The target is the chromosome segregation protein ParM from Pectobacteriaceae.

Target sequence: MRISKNQRNVLFLLYAIEQKKGHQHFVTATALFSMISRNRSTTLYTNHLRTSCHTLHKNGFFEQYRDEQLKLSYALTEQGRLAALTIYNETAKNPS

Starting binder: MTLDELAEETVDRFASSPADRAAMRVRAYMLIRMAQDELAEEEAEEEGAEEPEEITEENLTPERMARLRAKVMRMAVLMKAFLDSLDNQ

The predicted pose of the binder on its target:
């Protein structure tokens, strides 16, 4: 499976949050983008992150939730969790 | 220093207990991948290149390693602070 660098980064962050919580956890788009943007030295990144989250939801990797105020939150699906692990295995040089 | 050694340093610094080491190792490799991409993009902008050069073990100079390590440590600090803040929600 091929996903963009921006898609990978939001997948990783949600995976790390889920590991910390021990269960599926919805993260607001605001919190997600704020955390990822801080790791970049370059400018304007938020629209790319928003598009990445939308695509990941559309392709079945993220679940989406809107609260009463229509604020977006995302969490991993099972497919999204597996994608994050596949990428980890590639980075850790785990031969199969 | 290799990427595996960087990952292990990150685990040693940021795992909160022996039981947390496996989870922290997964995070460390994910952070390294993010830092590799960020460094490649920064270098491309600094040099005016049209496309970033992928940062791999094969082209990891001491200067690139120092920059990469700094990015990973900064990301790990920020991620730890963020993850700790979730305990208050």
């Amino acid at each position: 499976m091929r996903i963009s660098k921006n898609q990978r980064n939001v997948l990783f962050l949600l995976y790390a949050i889920e590991q910390k919580k021990g269960h599926q956890h919805f993260v607001t788009a605001t919190a997600l983008f704020s955390m990822i943007s801080r790791n970049r030295s370059t400018t304007l990144y938020t629209n790319h992150l928003r598009t990445s989250c939308h695509t990941l939801h559309k392709n079945g990797f993220f679940e989406q939730y809107r609260d009463e105020q229509l604020k977006l939150s995302y969490a991993l699906t099972e497919q999204g969790r597996l994608a994050a692990l596949t990428i980890y295995n590639e980075t850790a040089k785990n031969p199969s | 220093m290799t990427l595996d050694e960087l990952a292990e340093e990150t685990v040693d610094r940021f795992a909160s207990s022996p039981a947390d080491r496996a989870a922290m190792r997964v995070r460390a490799y994910m952070l390294i991948r993010m830092a590799q991409d960020e460094l490649a993009e920064e270098e491309a902008e600094e040099e005016g290149a049209e496309e970033p050069e992928e940062i791999t073990e094969e082209n990891l100079t001491p200067e690139r390693m120092a920059r990469l390590r700094a990015k990973v440590m900064r990301m790990a600090v920020l991620m730890k602070a963020f993850l700790d803040s979730l305990d208050n929600q």

All structures and binding outcomes here are computed predictions, not measurements.

If V to A at position 26 and Q to K at position 89 are introduced into the binder, binding is likely to be far poorer. In helix 2, V26 touches target Y15 and Y88, whereas alanine reaches only Y88, and binder Y29 loses contacts too. Position 89 hardly meets the target, so lost packing is the likelier cause.

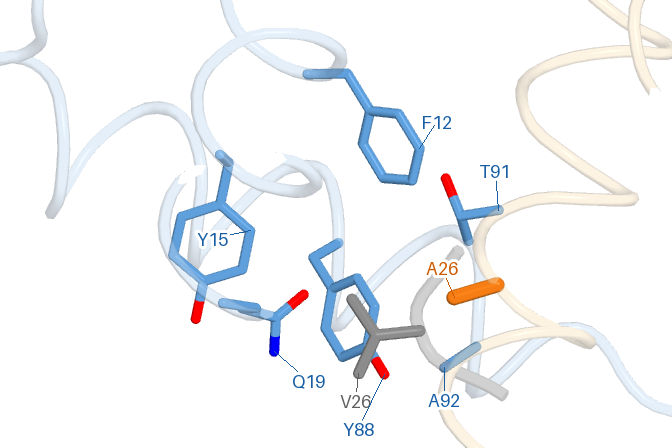
V to A at position 26 near target Y15 and Y88, with the old side chain gray, the new one orange and target residues blue. These views use one predicted model apiece and draw its polar contacts as dashes; a bond that most other predictions lack is treated as absent in the text.

The mutant with V to W at position 26 and L to K at position 86 is predicted to bind worse. Tryptophan adds target A16, but lysine gives up leucine's hold on target I17 and K21, and the binder shifts. A positive charge plausibly suits neither of those neighbours.

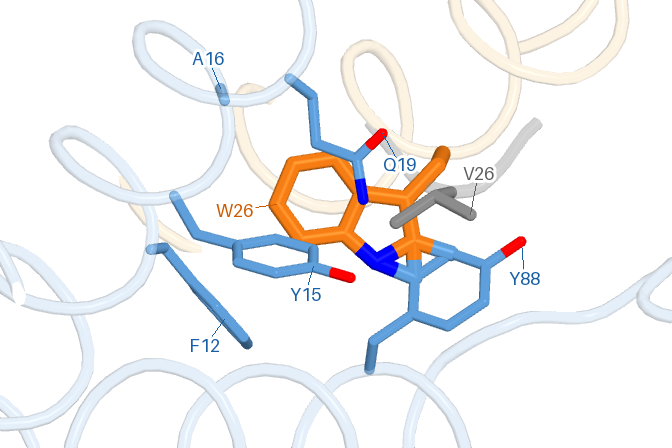
V to W at position 26, with target Y15, A16 and Y88.

In the presence of V to Y at position 26 and E to W at position 42, predicted binding appears greatly diminished. Both add bulk, and the second removes a glutamate that hydrogen-bonds to target S41. No reliable pose emerges, leaving the cause open.

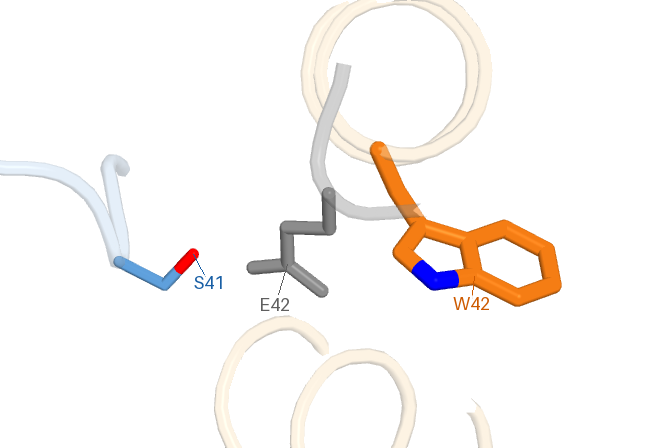
E to W at position 42, overlaid on the earlier pose beside target S41.

If R to D at position 33 and E to D at position 57 are made, binding is likely to be much poorer. R33 lies against target R8 and F12, while position 57 is peripheral. Arginine's packing may outweigh its repulsion from R8, but this mutant cannot be placed with confidence.

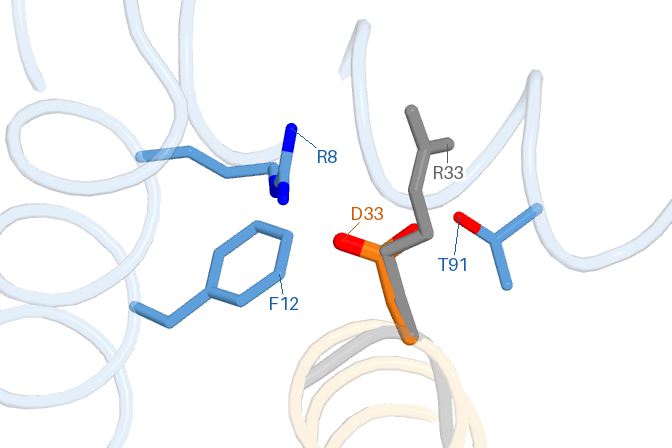
R to D at position 33, overlaid on the earlier pose near target R8 and F12.

The mutant with M to N at position 34 and F to Y at position 82 is predicted to bind about as well as the baseline, still the starting design. Tyrosine adds a hydrogen bond to target H25, while asparagine loses target F12. Gains and losses may cancel in the shifted pose.

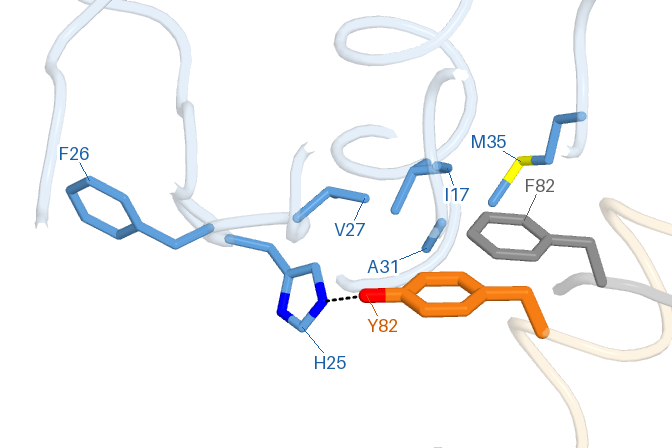
F to Y at position 82, with target I17, H25 and M35.

With E to W at position 38 and L to M at position 86, modelled binding appears sharply diminished. Tryptophan stays against target R40 but lacks a complementary charge and loses the hydrogen bond to target S41's backbone. Methionine trades target I17 for H25. Either change could be responsible.

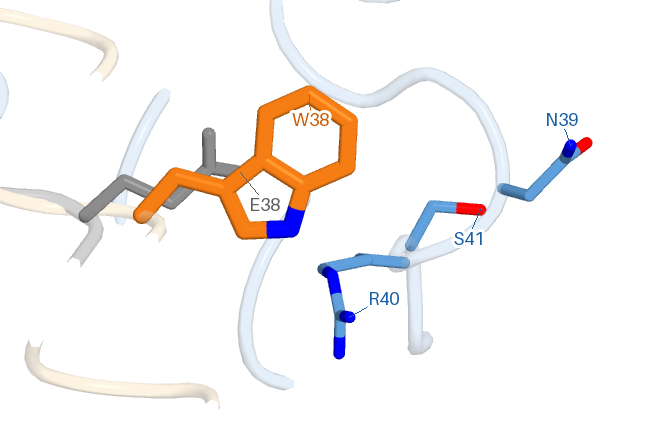
E to W at position 38, with target R40 and S41.

If M to Q at position 75 and D to N at position 84 are made, binding is likely to be poorer. Position 75 moves from target N39 to R38 as the pose shifts. Neutral asparagine cannot keep the salt bridge to target K20, and binder D87 loses its own, which probably contributes.

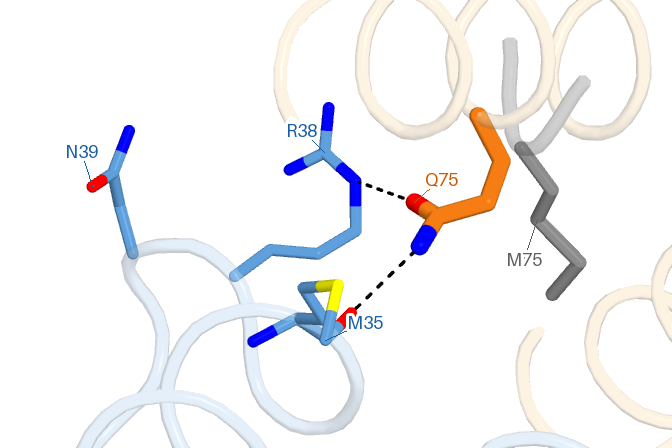
M to Q at position 75, with target R38 and N39.

The mutant with Y to I at position 29 and E to Y at position 38 is predicted to bind far worse. It removes a ring resting on target Y88, T91 and A92 and an acid beside target R40. Without a dependable pose, neither loss can be singled out.

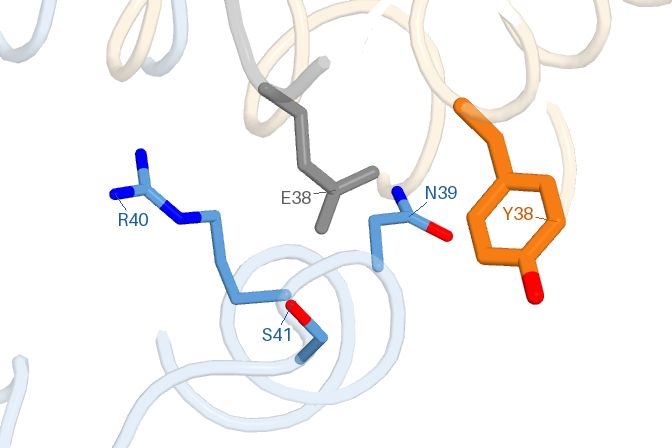
E to Y at position 38, overlaid on the earlier pose near target R40 and S41.

In the presence of V to I at position 26 and F to M at position 82, predicted binding appears enhanced. Isoleucine keeps target Y88 and trades Y15 for L85. Flexible methionine, in helix 3, keeps target I17 and M35 and trades A31 for L13. The pair may fit these nonpolar surfaces better, and both substitutions enter the baseline.

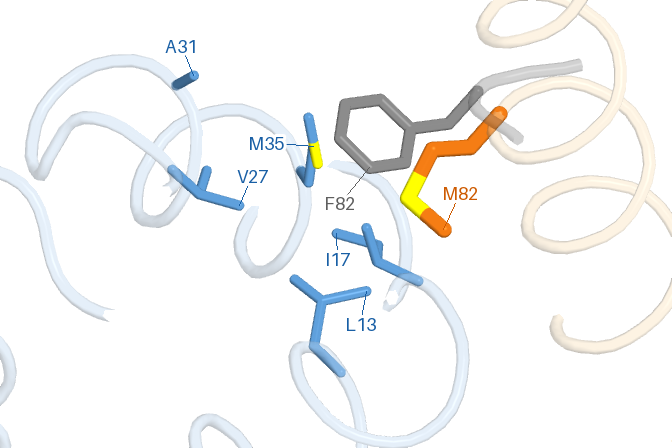
F to M at position 82, with target L13, I17 and M35.

If Y to M at position 29 and M to I at position 82 are made, binding is likely to be far poorer. The binder shifts, with position 29 losing target Y88 and A92 while reaching P95, and position 82 retaining only target M35. Hydrophobicity alone seems insufficient without a matching shape.

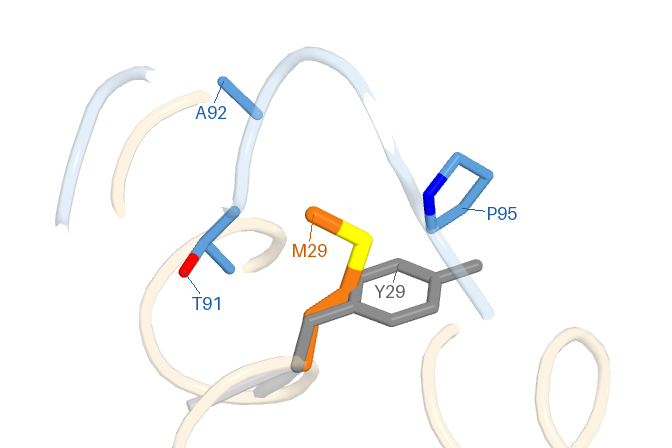
Y to M at position 29 near target T91, A92 and P95, with the old binder overlaid on the new pose.

The mutant with D to Q at position 4 and R to L at position 27 is predicted to bind far better. Leucine gives up arginine's hydrogen bond to target Q19 and settles against target L13 and A16. The pose shifts, and binder D20 gains a salt bridge to target K20. Since position 4 only grazes the target, matching leucine to a nonpolar patch is the likelier explanation, though it is not tested alone. Both substitutions join the baseline.

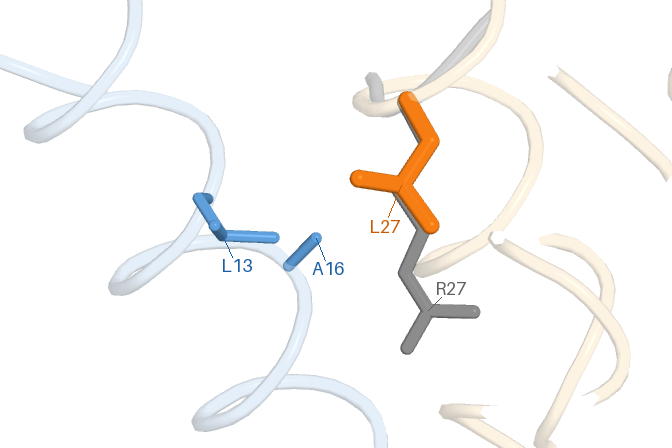
R to L at position 27 near target L13 and A16, with the old binder overlaid on the new pose.

With M to K at position 30 and M to Y at position 75, computed binding appears greatly diminished. Lysine hydrogen-bonds to target N9 but loses L13 and brings a positive charge close to target R8. Position 75 still touches target R38, so the misplaced charge is the stronger suspect.

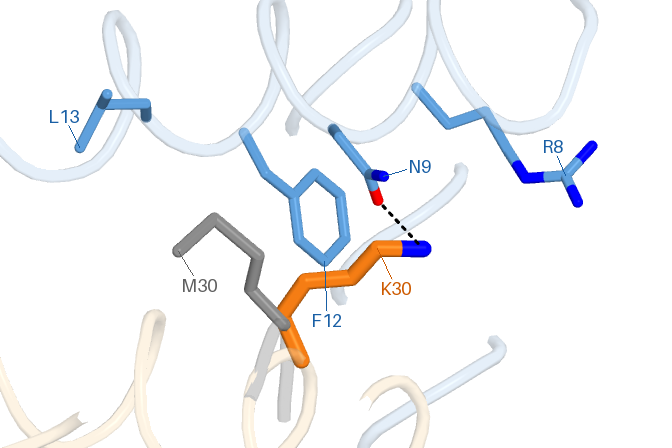
M to K at position 30, with target R8, N9, F12 and L13.

If D to Y at position 20 and Y to L at position 29 are made, binding is likely to be poorer. Tyrosine touches target K20 but cannot form the salt bridge, and leucine no longer reaches target P95. Both losses may matter.

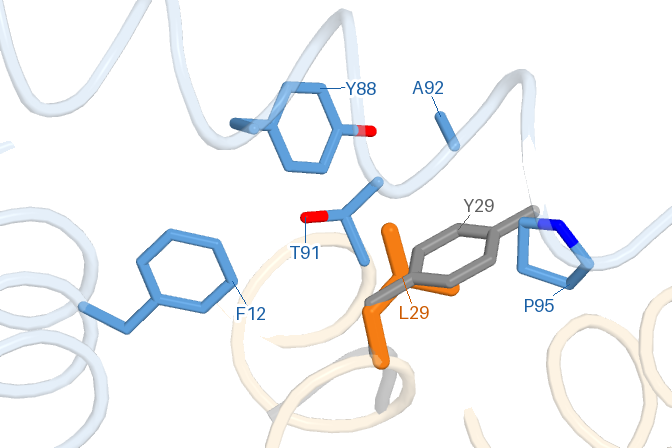
Y to L at position 29, with target Y88, T91, A92 and P95.

The mutant with A to E at position 23 and Q to N at position 89 is predicted to bind much worse. Alanine sits against target A16 and K20, whereas glutamate leaves A16 for Q19. Binder D20 loses its salt bridge and L27 loses target L13, suggesting crowding. Position 89 has little contact to lose.

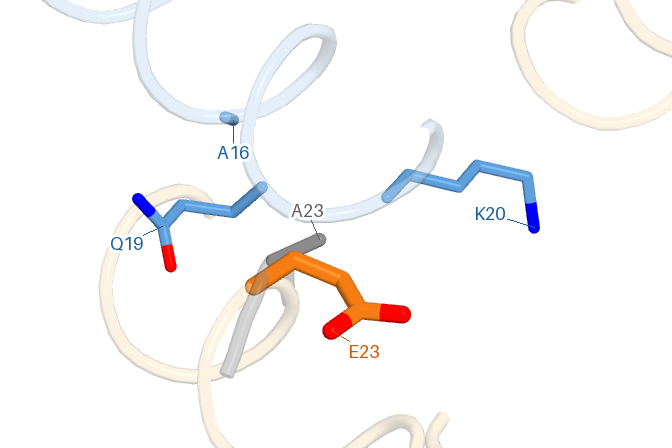
A to E at position 23, with target A16, Q19 and K20.

In the presence of D to E at position 20 and A to K at position 23, predicted binding appears diminished. Glutamate keeps the charge but not the bridge to target K20, and lysine touches only target Q19 in a shifted pose. Long side chains of either charge may fit position 23 poorly.

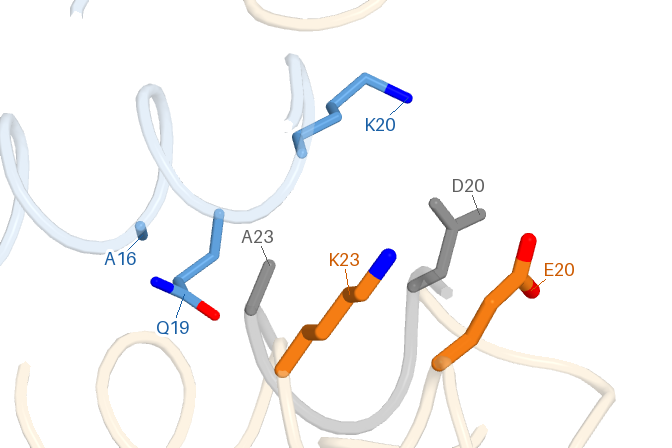
D to E at position 20 and A to K at position 23, with target A16, Q19 and K20.

If I to V at position 26 and M to F at position 82 are made, binding is likely to be comparable. Valine keeps target F12, Y15, A16 and Y88, and phenylalanine keeps target I17 and M35. This reverses an earlier gain at no clear cost, suggesting that its value depended on context. The baseline stays.

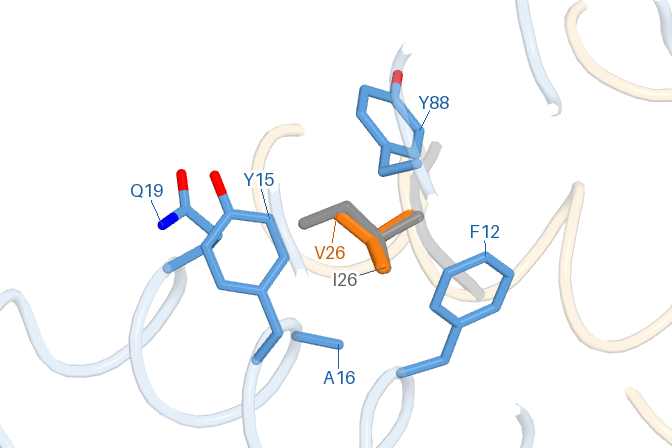
I to V at position 26, with target F12, Y15, A16 and Y88.

The mutant with M to Y at position 79 and M to F at position 82 is predicted to bind about the same. Tyrosine adds target L13 and a hydrogen bond to target M35's backbone, while phenylalanine preserves methionine's contacts. The extra interactions bring no evident benefit, and neither substitution is kept.

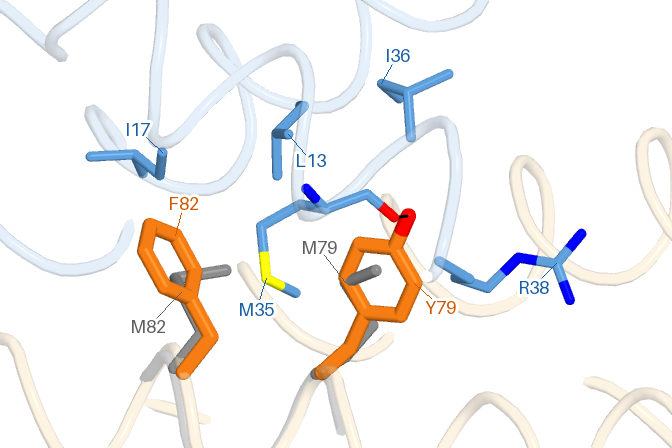
M to Y at position 79 and M to F at position 82, with target L13, I17 and M35.

The best design, predicted to bind far better than the start, carries D to Q at position 4, V to I at position 26, R to L at position 27 and F to M at position 82.

Final binder: MTLQELAEETVDRFASSPADRAAMRILAYMLIRMAQDELAEEEAEEEGAEEPEEITEENLTPERMARLRAKVMRMAVLMKAMLDSLDNQ

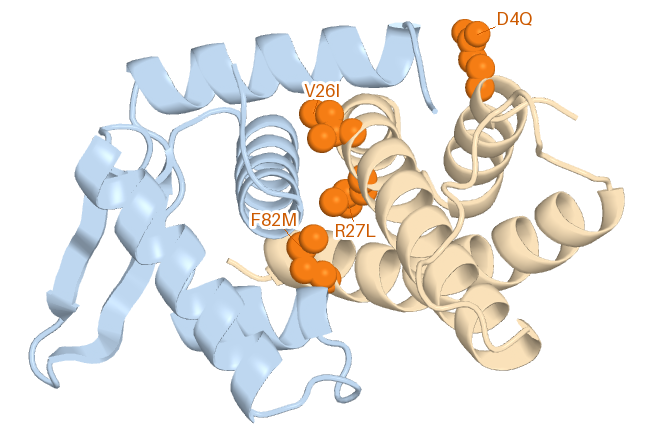
The final complex, with the target pale blue, the binder pale orange and side chains that differ from the start as orange spheres.

The predictions favor a nonpolar core on binder helix 2: isoleucine or valine at 26, leucine at 27 and methionine at 30, covering target F12, L13, Y15 and A16. Beside it they favor a small alanine at 23 and tyrosine at 29, against target Y88, T91, A92 and P95. On helix 3, methionine or phenylalanine at 82 and leucine at 86 cover target I17 and its surroundings.

Around this core, the favored designs meet the target's basic residues with acids: binder D20 and D87 at target K20, D37 at target K5 and R8, and E38 at target R38 and R40. Although paired substitutions leave individual effects uncertain, the predictions argue against removing acids at this rim, placing charge at 27, 30 or 86, lengthening 23, shrinking 26 to alanine or giving up the ring at 29.